# Tuning a nanobody against Dscam2

The target is the Down syndrome cell adhesion molecule-like protein Dscam2 from Araneoidea.

Target sequence: MSSIGITLFNFILTFYLTGTCDINRKDARGPVFRMEPPSRVEFSNNSGSELRCSADGYPQPRLTWLTREGTPARDVPGLRYTRSDGTLVFSPFPRSEYRQDIHDAVYQCSASNPAGTILSREVHVRGGMDFIC

Starting nanobody, numbered sequentially along its chain: QVQLVESGGGLVQAGGSLRLSCAASGSTISKYKMGWYRQAPGKQREVVATSNPRGNTFYADSVKGRFTISRDNDKNTVDLQMNNLKPEDTADYYCRASRFTWDTPDEEYWGQGTQVTVSS

Co-folded model of the target and the binder:
């Protein structure tokens, strides 16, 4: 083996050995919510709003906002999106862009890691309801 | 007022199946979101599966493809079919009924639980 080949082999072997020793699923801690929004949130179309969700756990839990149907709340340009920190954001919007399925709807935050999954309280959102008769 | 009673728990070998049932009384389940939750000793209660009044479902990743939630409005029950059980599924299993509307007080009801033990 050349000296370059020996050096690469040692790096690869070290990575494999340290990688296998680092599996610690038995030490995982299931998610616990650190912050959940209130069960009812109202906002004007001029201001928008945010629903914050955060959880602690090991490994760090993945956060997903769910619709009433139990599917992820997909981004809707100009109306609704999720930040990387787990916040669900409702953008300010004109009356012509009101959507009942976004702005008068129930949401729920899911926090999941290999040790478990928890759901936040359900949050009923009403944004811009003064547009509706 | 809704009362919930779970049944169907027990001891089962890994790879086996159990069917849990939650019988509701005091009101029909048709207007409630129903769910199964579980809690292992020393762990936090976690969601297993939910079913909304319109029939849409949610499953925790750890049980997708193995567990199925179903409701029967005629019997006023919600069941959890658990297949390919693993030791990690060992827990107390709880039924939950909830209803959160803008104009009415929040409702949340829990059963007393049923124990599931999965042996290797």

All structures and effects on binding described here are computed predictions, not measurements.

## 1. Asn56Ser

Asn56, in the nanobody's CDR2 loop, rested against the target's Glu69. With serine there, predicted affinity increased, and the mutation was kept. Ser56 retained the contact and added a hydrogen bond to the backbone of Glu69, probably because its short side chain placed a hydroxyl at a suitable distance.

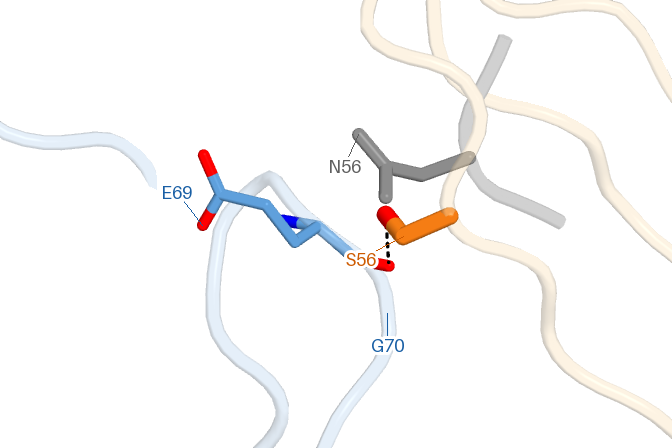
Asn56Ser beside target Glu69 and Gly70, with the old side chain gray, the new one orange and target residues blue. Throughout, dashed lines are the polar contacts of just the one model drawn; the description keeps to bonds found in a majority of the models.

## 2. Phe100Leu

Phe100, in CDR3, lay against the target's Glu122. The leucine mutant came out far ahead in the prediction and became the best design so far. Leu100 touched Val123 and His124 on the target as well as Glu122, suggesting that a smaller, branched hydrophobic group fitted this surface better than a flat ring.

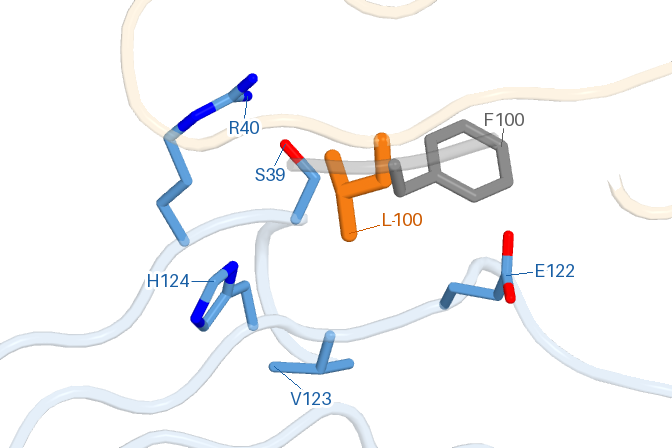
Phe100Leu with target Ser39, Arg40, Glu122, Val123 and His124.

## 3. Arg54Ser/Phe58Thr

In CDR2, Arg54 only grazed the target's Glu69, while Phe58 sat against its Leu66, Thr117 and Leu119. Predicted binding was much weaker for this pair, which was dropped. The mutant could not be placed reliably on the target. Losing the ring's hydrophobic contacts is a plausible cause, but the two mutations were not separated here.

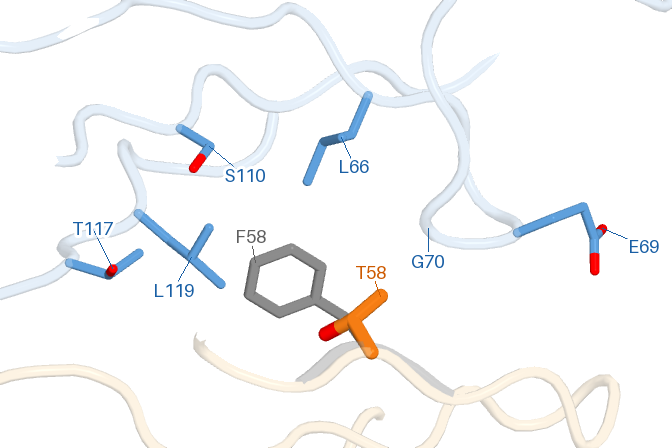
Phe58Thr laid onto the earlier design's pose, with target Leu66, Glu69, Gly70, Ser110, Thr117 and Leu119.

## 4. Thr104Asp

Thr104, in CDR3, made a hydrogen bond to the target's Arg40 through its backbone. Aspartate left predicted affinity about unchanged and was not adopted. The bond persisted, as a main-chain contact often can, and the new negative charge found no salt bridge.

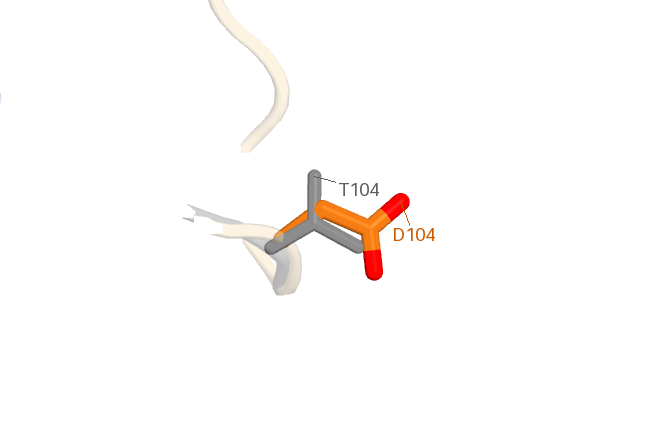
Thr104Asp, with no target residue close enough to be drawn.

## 5. Phe58Ile

This mutation replaced only the CDR2 ring that covered the target's Leu66, Thr117 and Leu119. The mutant ranked far below the best design so far, so Phe58 stayed. Ile58 lost those contacts and met the target's Gly70 instead, and a new hydrogen bond from the nanobody's Asn52 to target Glu69 did not compensate. Hydrophobicity alone seemed insufficient: the patch probably needed the ring's reach and breadth.

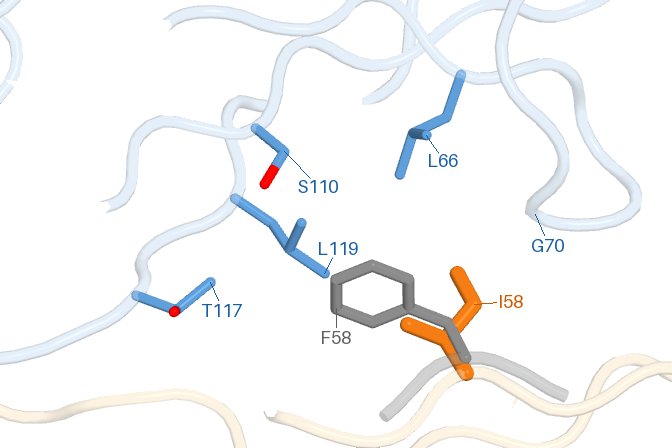
Phe58Ile with target Leu66, Gly70, Ser110, Thr117 and Leu119.

## 6. Trp102Glu

Trp102, in CDR3, spread across the target's Arg40, Glu42, His124 and Arg126, and its backbone hydrogen-bonded to Arg40. Glutamate was predicted to weaken binding sharply and was discarded. Glu102 preserved the backbone bond and formed a salt bridge with Arg126, but gave up the packing. An ion pair was apparently a poor exchange for a broad aromatic face, even among charged neighbors.

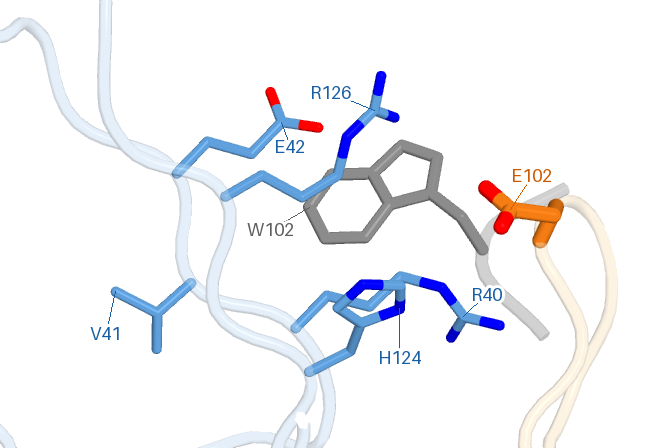
Trp102Glu with target Arg40, Val41, Glu42, His124 and Arg126.

## 7. Thr57Ala

Thr57, in CDR2, made only glancing contact with the target's Glu69. The alanine mutant ranked about level with the best design so far and did not replace it. Ala57 brushed Glu69 just as lightly, so the threonine side chain had probably contributed little.

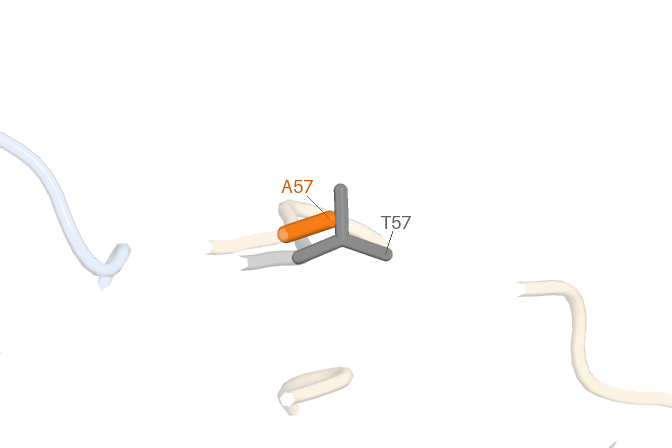
Thr57Ala, with no target residue near enough to be drawn.

## 8. Lys33Arg

Lys33, in CDR1, hydrogen-bonded to the target's Gln108 and formed a salt bridge with its Glu122. Predicted affinity decreased with arginine, so lysine remained. Arg33 kept both interactions and also leaned against Glu122, which does not explain the decline. However, the nanobody's Arg54 now lay near the target's Arg68, and repulsion between these positive charges may have contributed.

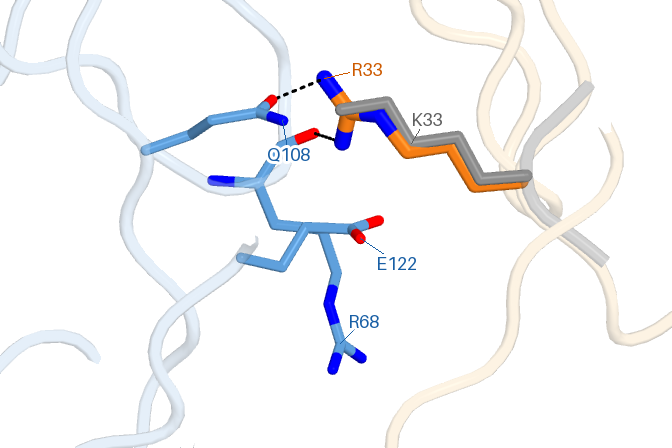
Lys33Arg with target Arg68, Gln108 and Glu122.

## 9. Thr104Asp/Asp106Pro

In CDR3, Thr104 held the target's Arg40 through its backbone, while Asp106 formed a salt bridge with Arg40 and a hydrogen bond to target Ser39. The double mutant came out roughly even in the prediction and was set aside. Asp104 maintained the backbone bond, but Pro106 merely skimmed Ser39. Asp106's polar contacts therefore looked dispensable, perhaps because water competes well for such groups.

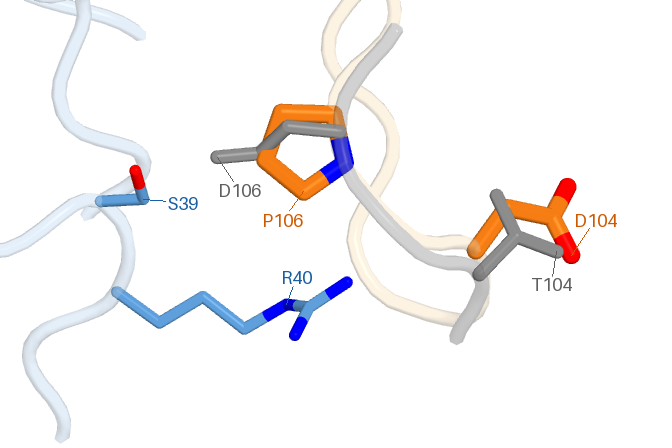
Thr104Asp/Asp106Pro with target Ser39 and Arg40.

## 10. Thr104Ile/Asp106Glu

These mutations altered the same CDR3 pair, which contacted the target's Arg40 and Ser39. Predicted binding was essentially the same, and neither was carried forward. Ile104 kept the backbone bond to Arg40, while Glu106 hydrogen-bonded to Ser39 without the salt bridge. Position 104 had now accepted polar, charged and hydrophobic side chains, consistent with its main chain doing the work.

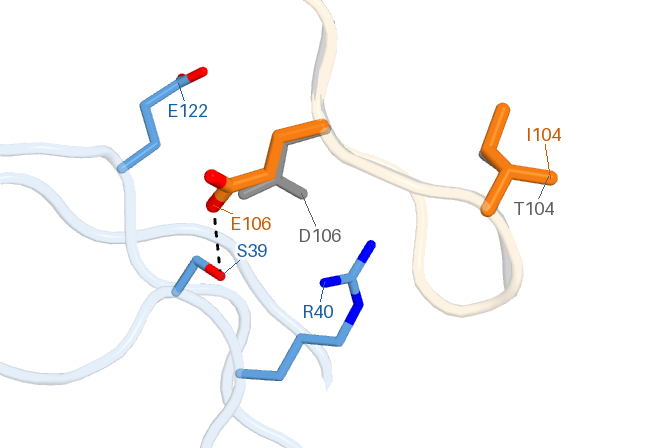
Thr104Ile/Asp106Glu with target Ser39, Arg40 and Glu122.

## 11. Arg54Trp/Trp102Phe

Arg54 in CDR2 lightly touched the target's Glu69, and Trp102 in CDR3 covered its Arg40, Glu42, His124 and Arg126. This mutant fell far behind in the prediction and was not kept. No dependable bound arrangement emerged. Phenylalanine may have been too small to replace tryptophan, in keeping with the packing lost in Trp102Glu, but new bulk at position 54 could also have been responsible.

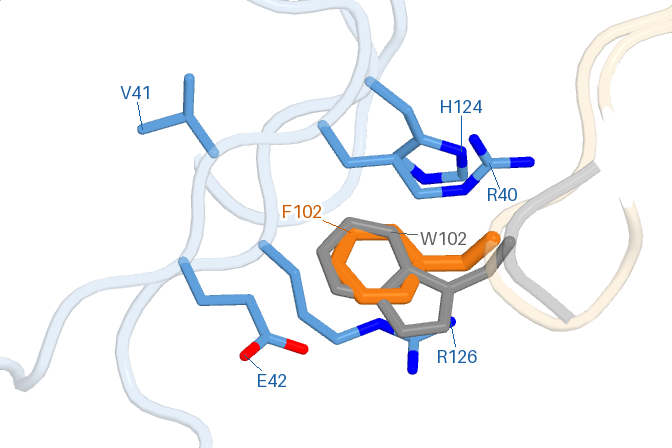
Trp102Phe with target Arg40, Val41, Glu42, His124 and Arg126.

## 12. Lys33Val

Lys33 reached from CDR1 to the target's Gln108 and Glu122. Valine caused a large decrease in predicted affinity and was rejected. The nanobody's position on the target became uncertain, so no new contacts could be assigned. A short, nonpolar side chain could replace neither of lysine's polar interactions. Since arginine had also ranked lower, both the shape and the charge of lysine probably mattered.

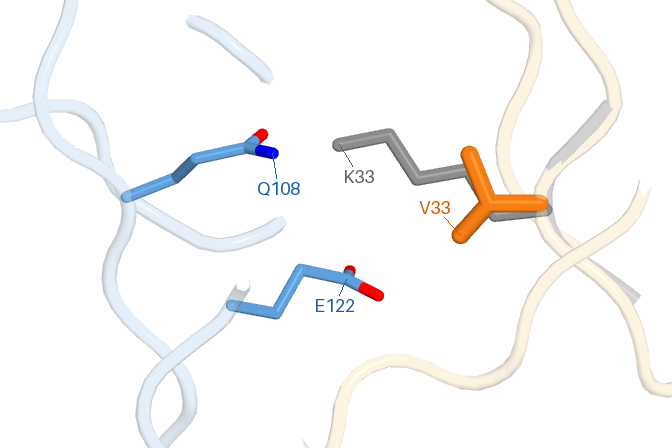
Lys33Val laid onto the earlier design's pose, with target Gln108 and Glu122.

## 13. Thr28Ser

Thr28, in CDR1, had no consistent contact with the target. Serine made no real difference to predicted binding, so threonine stayed. Ser28 also had no stable partner, and removing a methyl group outside the interface would be expected to matter little.

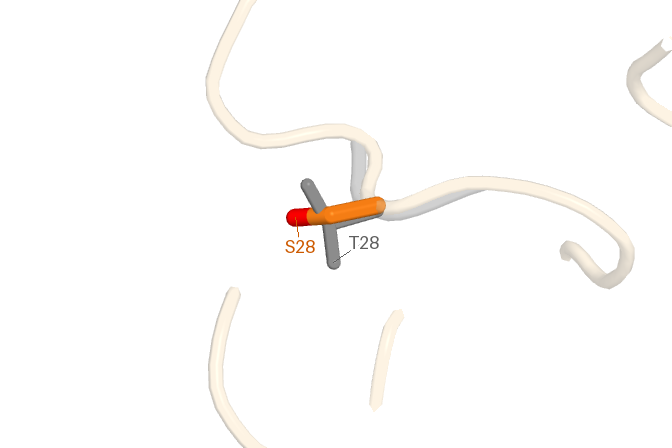
Thr28Ser, with no target residue close enough to be drawn.

## 14. Asp106Pro

Here the CDR3 aspartate that bonded to the target's Ser39 and Arg40 was mutated alone. The mutant ranked about the same as the best design so far, which was retained. Pro106 only brushed Ser39. This suggested that the salt bridge was optional in itself, and that Asp104 had not been masking its loss in mutant 9.

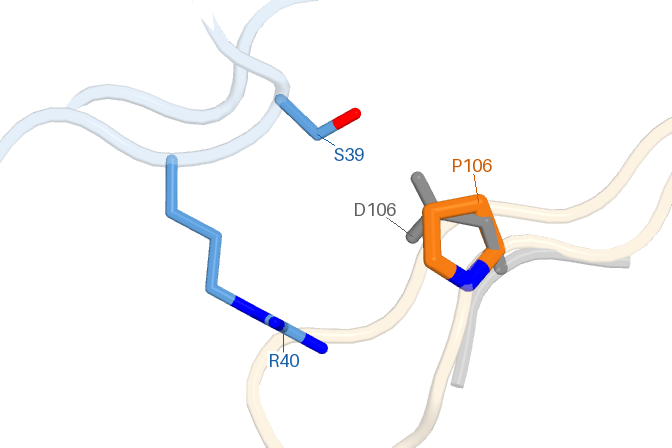
Asp106Pro with target Ser39 and Arg40.

## 15. Asn52Ser/Thr57Ala

In CDR2, Asn52 hydrogen-bonded to the backbone of the target's Arg68, and Thr57 grazed its Glu69. Together the mutations were predicted to strengthen binding, and both were kept. Ser52 now hydrogen-bonded to Glu69 and lay against it, while Ala57 skimmed Glu69 and the target's Gly70.

Other nanobody residues gained contacts too: Arg54 settled against Glu69, Phe58 reached Gly70, and Arg96 formed a salt bridge with the target's Glu122 as Lys33 lost its own. Because Thr57Ala alone had been neutral, Asn52Ser was the likelier cause, perhaps by letting the loop sit closer, though the two may have cooperated.

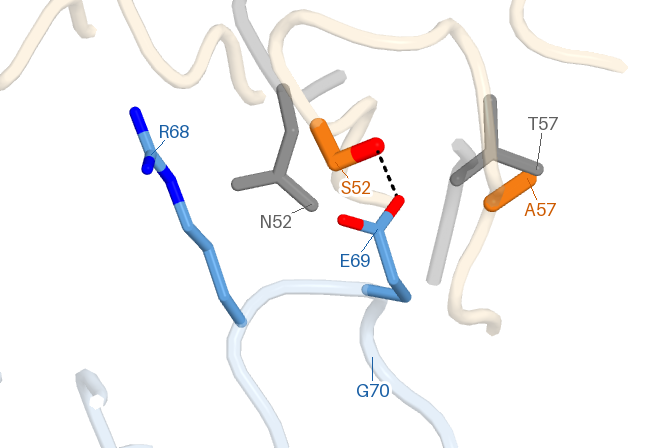
Asn52Ser/Thr57Ala with target Arg68, Glu69 and Gly70.

## The final design

The best design overall carried Asn52Ser/Asn56Ser/Thr57Ala/Phe100Leu. It ranked far higher than the starting nanobody, and its interface was predicted with confidence.

Final sequence: QVQLVESGGGLVQAGGSLRLSCAASGSTISKYKMGWYRQAPGKQREVVATSSPRGSAFYADSVKGRFTISRDNDKNTVDLQMNNLKPEDTADYYCRASRLTWDTPDEEYWGQGTQVTVSS

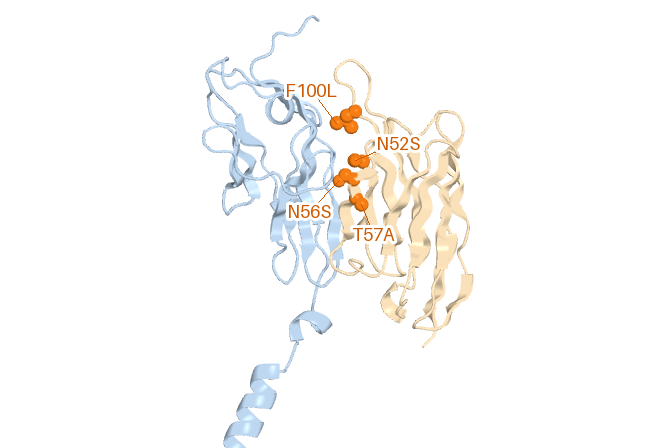
The whole final complex, with the target pale blue, the nanobody pale orange and side chains that differ from the start as orange spheres.

## What Dscam2 wants from a binder

The predictions favor large aromatic side chains at two nanobody positions: Phe58 over the target's Leu66 and Leu119, and Trp102 across its Arg40, Glu42, His124 and Arg126. They prefer leucine to phenylalanine at 100, against target residues 122 to 124. Near the target's Glu69, they favor small hydrogen-bonding serines at 56 and probably 52. Lysine is preferred at 33, facing the target's Gln108, with the nanobody's Arg96 and Ser98 engaging target Glu122.

The modelled interface also includes framework contacts that were never mutated: Gln44 with the target's Gly30 and Pro31, Glu46, Val47 and Ala60 around its Thr117, and Asp61 with its Arg62. The nanobody's backbone at 101, 102 and 104 holds the target's Arg40.

Nanobody positions 28, 57, 104 and 106 tolerated the substitutions tried. The predictions argue against shrinking either large aromatic, trading broad packing for a salt bridge, replacing Lys33, and possibly bringing positive charge close to the target's Arg68.